# Mutating a nanobody against a TonB C-terminal domain-containing protein

The target was a TonB C-terminal domain-containing protein from Flavobacteriales.

Target sequence: MKALTLTLSLFIAQFAFGQQIYTGDQVDQHAIYPKNCEKEKSVKDCFSKSISVDLGDLMGDVAEQFKEKSYVTRVNFVINEDGSISDIRSSTNDEFGQKTAKVLEMVFAKNELSDKKIQPAVLNGKNVKMSYSLPVRLQNM

Starting nanobody, numbered sequentially along the chain: EVQLVESGGGLVQAGGSLRLSCVASGIISRKQTLAWYRQPPGNERDWVATIRDRFQSDADSVKGRFTVSRDNAKNTLYLQMNSLEPEDTATYYCWDDSRKIWGQGTLVTVSS

The predicted pose of the binder on its target:
Amino acid sequence: MKALTLTLSLFIAQFAFGQQIYTGDQVDQHAIYPKNCEKEKSVKDCFSKSISVDLGDLMGDVAEQFKEKSYVTRVNFVINEDGSISDIRSSTNDEFGQKTAKVLEMVFAKNELSDKKIQPAVLNGKNVKMSYSLPVRLQNM
Amino acid sequence: EVQLVESGGGLVQAGGSLRLSCVASGIISRKQTLAWYRQPPGNERDWVATIRDRFQSDADSVKGRFTVSRDNAKNTLYLQMNSLEPEDTATYYCWDDSRKIWGQGTLVTVSS
Repeated sequence: MKALTLTLSLFIAQFAFGQQIYTGDQVDQHAIYPKNCEKEKSVKDCFSKSISVDLGDLMGDVAEQFKEKSYVTRVNFVINEDGSISDIRSSTNDEFGQKTAKVLEMVFAKNELSDKKIQPAVLNGKNVKMSYSLPVRLQNM
Repeated sequence: EVQLVESGGGLVQAGGSLRLSCVASGIISRKQTLAWYRQPPGNERDWVATIRDRFQSDADSVKGRFTVSRDNAKNTLYLQMNSLEPEDTATYYCWDDSRKIWGQGTLVTVSS
């Protein structure tokens, strides 16, 4: 009984600390996108540019499905303390947003297979969770 | 061998619009990633926007006020800048990510 109670208490405390998510402006060191961004003067800009390139490389099928003048969404995700990615979602509840978020899942799956690991954000000497948001526009006209 | 030449910069009042062009001397394809950067006076170059095929993404600092487009028949990349602010004052550069080459830059000055 006492051992079971201690285990539950540790589990609850671990969840509470593991849920704090910071924005890039709140951390001491922004997360670093693989592979060449760690030597750049702006790690944040390199992150944004590099993920937009990787997303764009896989967006070809989405372009064929959407024929209106333009489409806009934001894709959001969390970079965890171990560099893994979670909570991938779009800001819009539409088919374009949902498919764009799905392509982003494919980007991270491809990165994992290629040993492209994100270095997590750092705050006060510790790895922390960092949220990220990228605008995506498809412009047909 | 391929060169990028920007044009369309100039002086514009805050709230105004301006369209920049970047003409490539060689073929650009839809599969190539192209970008706009800017360098404010006395500062480093900052990423502005990226385009690959018809998809674009932009930096938070421009907040969807800028639209990138391309005309591959003319080997030209465009940057449409709307709702300009004095903070947008910079030399704007075209970047070909596939070839790793810069254009010469075009100066945009936004007066208050």

Structures and outcomes alike were computed, not measured, with each effect drawn from a comparison of predicted interfaces.

## Gln56 to Ser

In the starting design, the first baseline, Gln56 of the binder's CDR2 lay against target Arg137 and shared a backbone hydrogen bond with it. Relative to that baseline, mutation to Ser made the nanobody a better predicted binder, and it was carried forward. Serine kept the hydrogen bond without the packing, and an unfavorable approach of binder Lys100 to target Lys49 disappeared. The glutamine's packing was apparently dispensable.

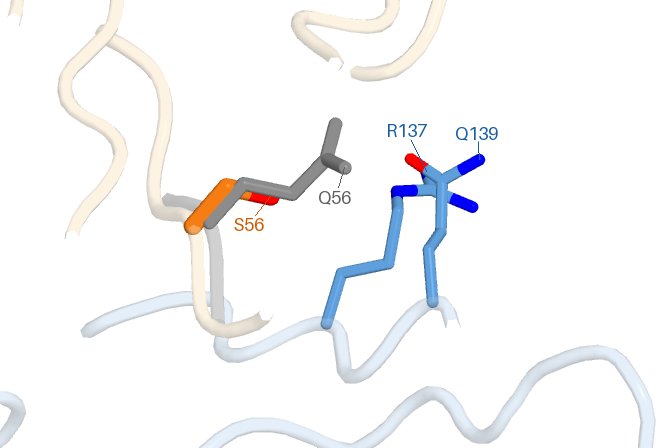
Gln56 to Ser, with the old side chain gray, the new one orange, and target Arg137 and Gln139 blue. Only one of the repeated predictions is pictured each time, with dashes for its possible hydrogen bonds; the text goes by what most predictions agree on, which may be fewer bonds.

## Phe55 to Asn

Next door, binder Phe55 rested on a hydrophobic patch formed by target Met59, Ala63 and Leu138. For the Asn mutant the model predicted impaired binding, so Phe stayed. Asparagine reached only Met59, and binder Ser57 lost touch with target Leu134. A small polar amide was probably poor cover for so greasy a surface.

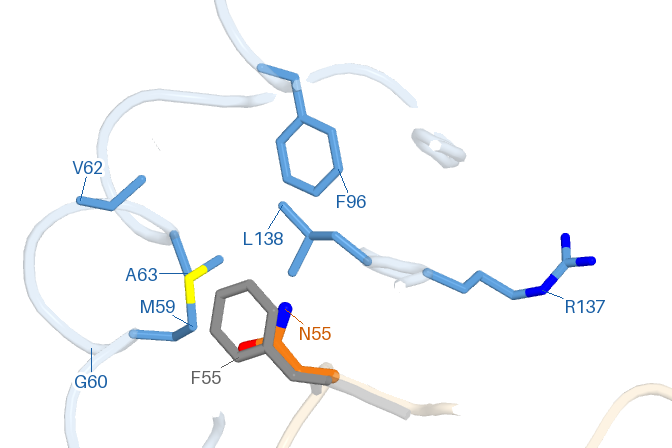
Phe55 to Asn, among target residues including Met59, Ala63 and Leu138.

## Ser56 to Phe

Binder Ser56 held target Arg137 through the backbone alone. With Phe in its place, the complex was expected to form about as readily, and the baseline stood. The ring lay on Arg137 with the hydrogen bond intact. Elsewhere, binder Tyr37 gained a hydrogen bond to target Lys49, while packing on target Leu134 and Gln139 was lost, so gains and losses may have cancelled.

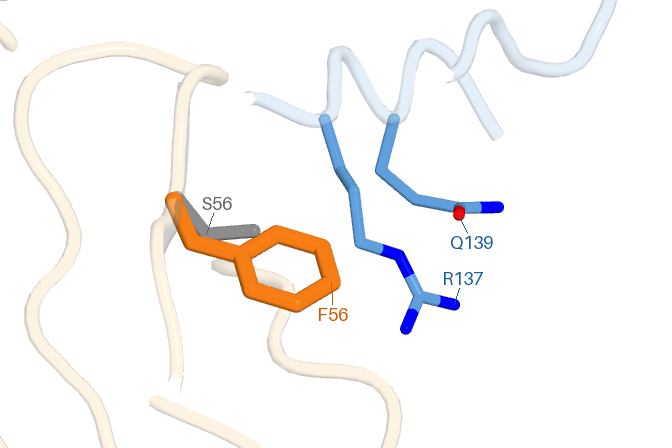
Ser56 to Phe, beside target Arg137 and Gln139.

## Thr33 to Leu

Thr33, in the binder's CDR1, only grazed target Val53. Grafting Leu onto the baseline here left its predicted grip essentially unchanged, and Thr was retained. Leucine made fuller contact with Val53, and binder Tyr37 bonded to target Lys49, but binder Ser57 came off target Leu134. Extra hydrophobic contact at this spot seemed to be worth little.

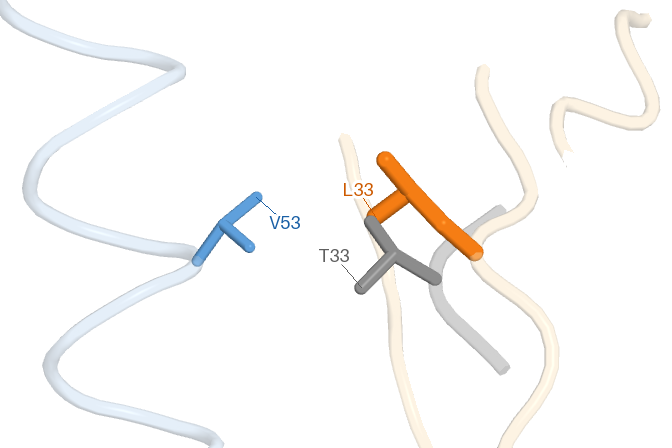
Thr33 to Leu, next to target Val53.

## Ser56 to Val

This mutant replaced binder Ser56, the backbone partner of target Arg137, with valine. The swap left the nanobody a far weaker predicted binder and was dropped. The contacts did not explain so large a loss: valine kept the hydrogen bond and added packing on target Arg137 and Gln139, although binder Lys63 drew near the like charge of target Arg74. Branching at the beta carbon, right beside the paired backbone, may have been hard to accommodate.

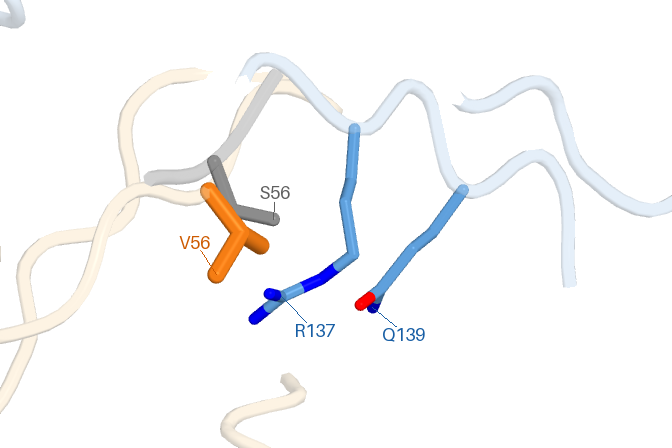
Ser56 to Val, with target Arg137 and Gln139.

## Ser56 to Ala

Mutation to Ala removed just the hydroxyl of binder Ser56, whose contact with target Arg137 ran through the main chain. Compared with the baseline, this made a poorer binder in the prediction, so Ser remained. The backbone bond survived. Binder Ser57 slipped off target Leu134, but that had also happened in neutral mutants, leaving the cause unclear.

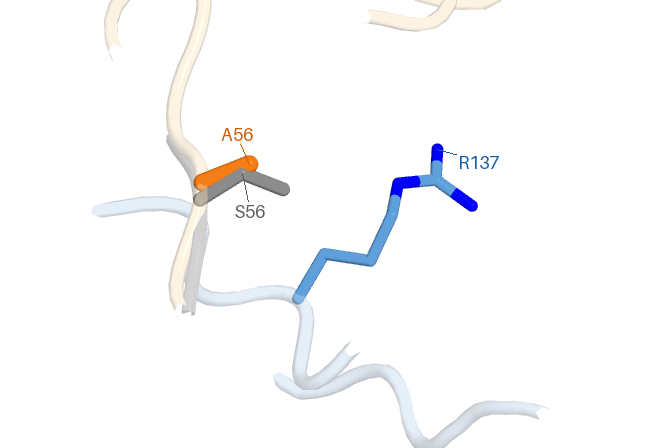
Ser56 to Ala, alongside target Arg137.

## Ser57 to Phe

Ser57, also in the binder's CDR2, touched target Leu134 and hydrogen-bonded to the backbone of target Pro135. Putting Phe there improved the modelled grip, and this mutant became the baseline. The hydrogen bond was gone, but the ring reached Ser52, Leu55 and Gly56 on a target helix as well as Leu134 and Val136 on a target strand. Binder Thr50 also gained a hydrogen bond to target Ser52. Filling the largely nonpolar space between helix and strand probably more than repaid the lost bond.

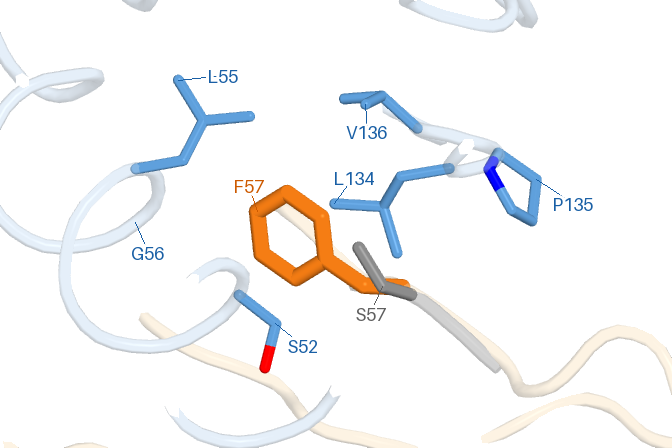
Ser57 to Phe, amid target Ser52, Leu55, Gly56, Leu134, Pro135 and Val136.

## Asp58 to Tyr

The following CDR2 residue, binder Asp58, made only glancing contact with target Pro135. Swapping in Tyr gave a stronger predicted binder, and the mutation was kept. Tyrosine lay against target Pro135 and Arg137 and formed a backbone hydrogen bond with Pro135, which binder Lys63 now touched too. Aromatic rings sit well on proline and arginine, and this one plausibly helped extend the pairing of CDR2 along the target strand.

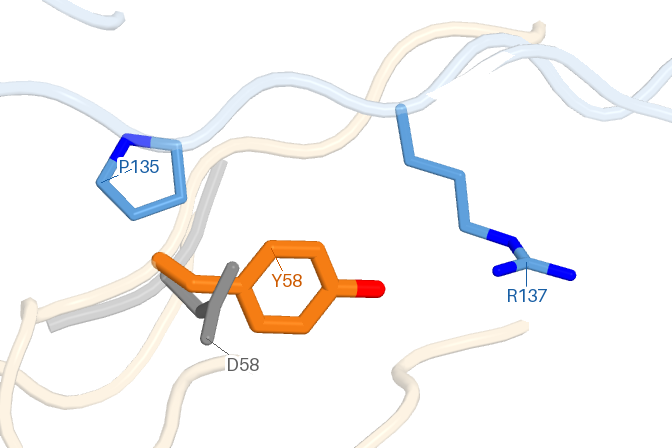
Asp58 to Tyr, beside target Pro135 and Arg137.

## Ser56 to Thr

On the new baseline, binder Ser56 still paired with the backbone of target Arg137. With Thr there, the complex was predicted to form far less readily, and the mutant was set aside. The bond to Arg137 held, but binder Tyr58 lost its backbone bond to target Pro135. Threonine keeps serine's hydroxyl while branching like valine, which strengthened the suspicion that a beta branch disturbed this stretch of chain.

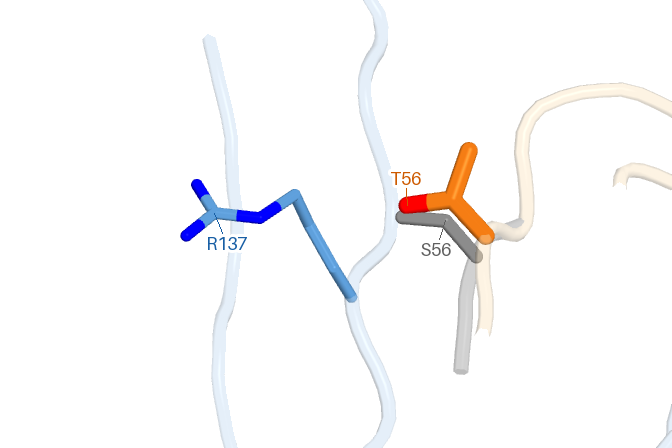
Ser56 to Thr, next to target Arg137.

## Tyr58 to Val

Binder Tyr58 covered target Pro135 and Arg137 and bonded to the Pro135 backbone. Relative to the baseline, Val at this position made a much poorer predicted binder, so Tyr stayed. Valine still touched Pro135 but lost both the hydrogen bond and the contact with Arg137. Being hydrophobic was evidently not enough, and the ring's reach and flat face probably mattered.

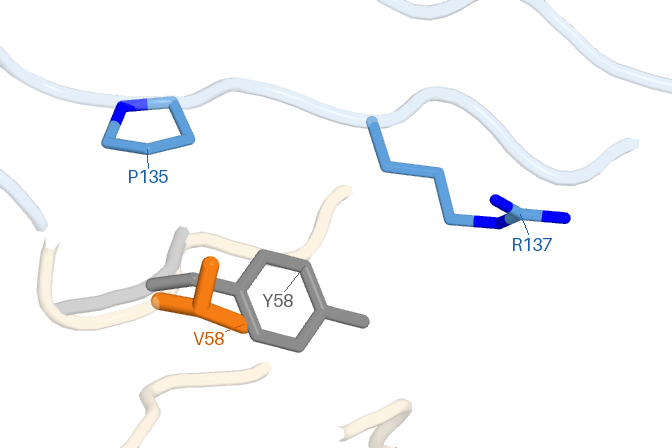
Tyr58 to Val, with target Pro135 and Arg137.

## Phe57 to Asn

Binder Phe57 bridged the target helix around Leu55 and the target strand at Leu134 and Val136. For Asn, the model returned severely impaired binding, and Phe was retained. Asparagine hydrogen-bonded to target Ser48 and Ser52 but gave up the strand, and the nanobody shifted on the target. The new polar bonds apparently could not replace the ring as a hydrophobic anchor.

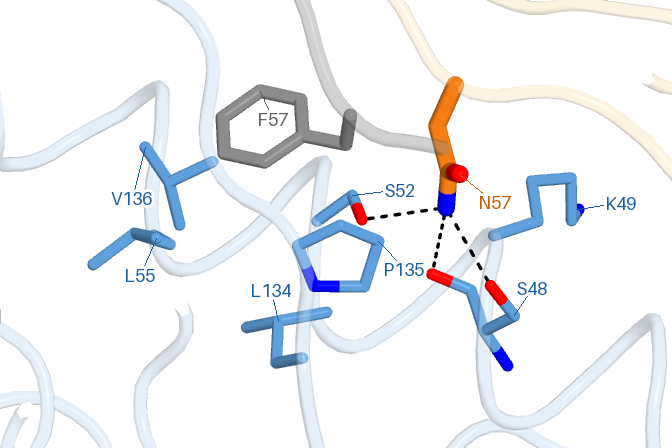
Phe57 to Asn, among target residues including Ser48, Ser52, Leu55, Leu134 and Val136.

## Tyr58 to Arg

Here arginine replaced binder Tyr58, whose ring lay over target Pro135 and Arg137. The mutant complex was expected to form much less readily, and the baseline was unchanged. The packing and the backbone bond both vanished, leaving the new positive charge close to target Arg137. Repulsion likely compounded the loss of the ring.

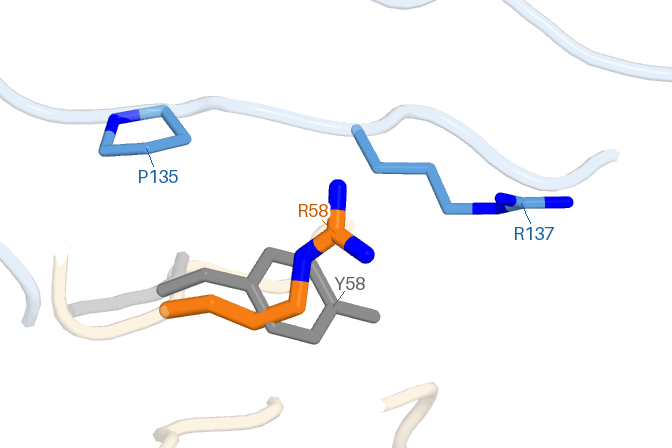
Tyr58 to Arg, alongside target Pro135 and Arg137.

## Arg52 to Lys

Arg52, in the binder's CDR2, leaned on target Asp57 and formed a salt bridge with it. Grafting in Lys left the computed grip about the same, so Arg stayed. Lysine preserved the salt bridge and also touched target Gly56. The positive charge seemed to matter more than the group carrying it, though no uncharged residue was tested here.

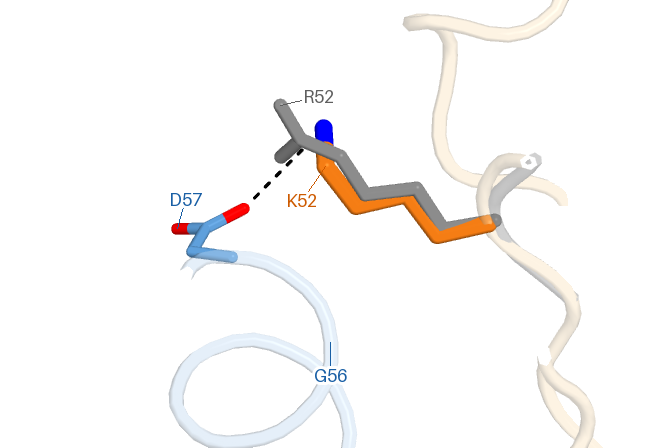
Arg52 to Lys, near target Gly56 and Asp57.

## Phe55 to Ile

By now binder Phe55 contacted target Phe96 as well as Met59, Ala63 and Leu138. Swapping in Ile left the nanobody a stronger binder in the model, and this became the baseline. Isoleucine lost Phe96 but kept the rest of the patch, so added contacts did not explain the gain. Taken with the Asn mutant, it suggested that the patch needed a hydrophobic partner and that a compact aliphatic one fitted more comfortably than a ring.

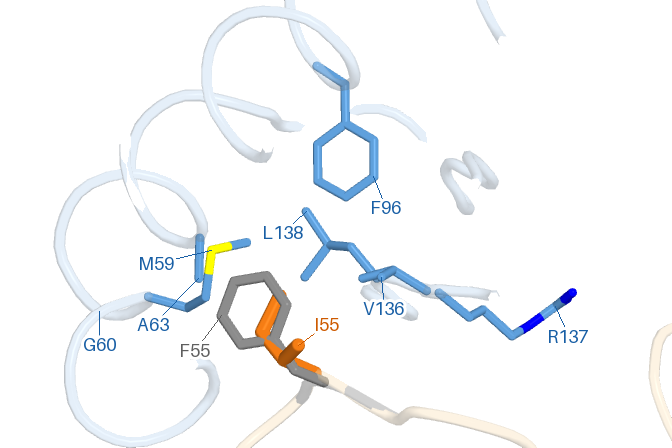
Phe55 to Ile, amid target residues including Met59, Ala63, Phe96 and Leu138.

## Thr33 to Lys

Binder Thr33 sat just within reach of target Val53 and Asp57. Against the baseline, Lys made the nanobody a far poorer predicted binder and was not kept. The new contacts looked favorable and did not account for this: lysine lay on Val53 and formed a salt bridge with Asp57, although binder Trp47 lost its packing on target Asp45. Since binder Arg52 already engaged that same Asp57, a further positive charge may have crowded the site.

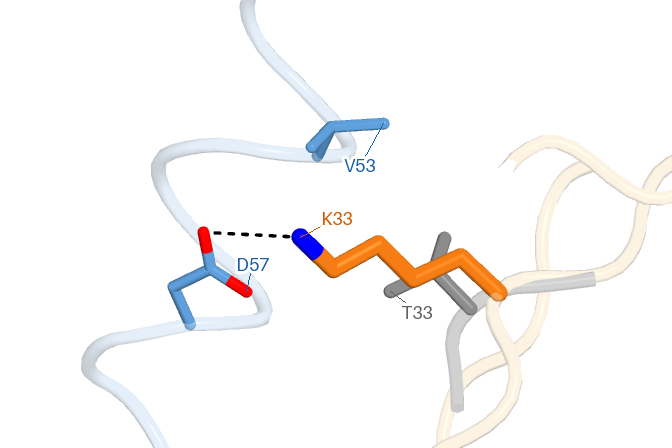
Thr33 to Lys, beside target Val53 and Asp57.

## Ser56 to Gly

Mutation to Gly stripped the side chain from binder Ser56, opposite its backbone partner, target Arg137. The model indicated essentially unaltered binding, and Ser remained. Glycine kept the hydrogen bond, while binder Thr67 lost contact with Arg137. This fitted a position that worked mainly through its backbone, though it left open why Ala and Gln had fared worse than Ser when Gly and Phe had not.

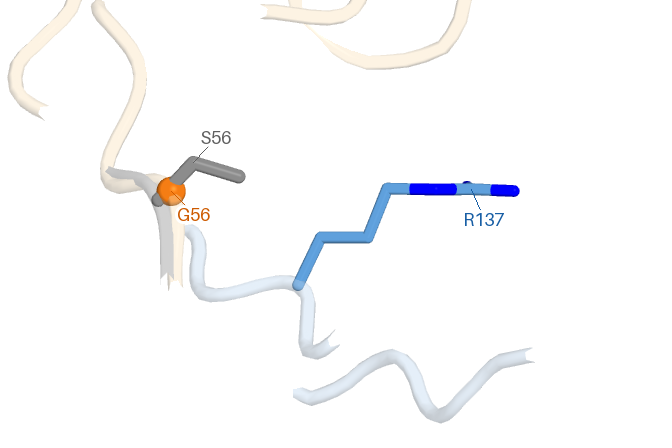
Ser56 to Gly, with target Arg137.

## The final design and what the target wanted

The best design carried Phe55 to Ile, Gln56 to Ser, Ser57 to Phe and Asp58 to Tyr, all in CDR2. It was predicted to bind far better than the starting nanobody, and its interface was modelled with confidence.

Final sequence: EVQLVESGGGLVQAGGSLRLSCVASGIISRKQTLAWYRQPPGNERDWVATIRDRISFYADSVKGRFTVSRDNAKNTLYLQMNSLEPEDTATYYCWDDSRKIWGQGTLVTVSS

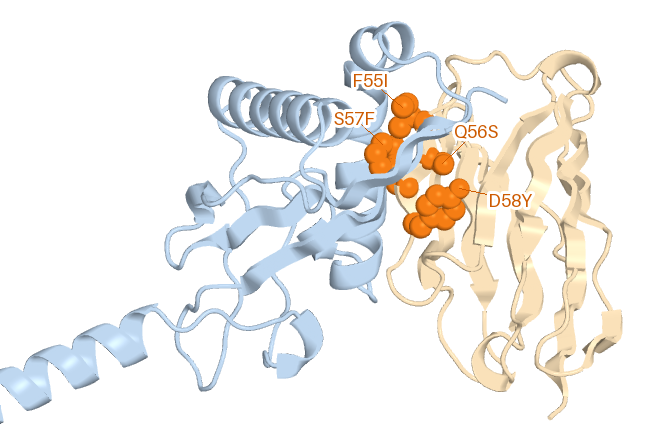
The whole final complex, with the target pale blue, the binder pale orange and the side chains that differ from the start as orange spheres.

The predictions favored a CDR2 running along the target strand, with the backbones of binder Arg54, Ser56 and Tyr58 bonded to target Gln139, Arg137 and Pro135, respectively. Around this core, the binder's framework Trp47 lay on the target helix, and binder Arg54, Asp60 and Asp97 formed salt bridges with target Glu64, Arg74 and Lys49, in that order. Those supporting contacts were not tested by mutation.

Among the binder's side chains, the predictions favored a hydrophobic residue at 55 for the patch around target Met59, with Ile ahead of Phe. They favored Phe at 57 between helix and strand, and Tyr at 58 against target Arg137. Ser suited position 56, with Gly and Phe about as good, and either Arg or Lys served at 52 opposite target Asp57.

They disfavored polar Asn at binder positions 55 and 57, Asp, Val or Arg at 58, and Lys at 33. At 56, Gln and Ala fell short of Ser, and the residues most to be avoided were the beta-branched Val and Thr.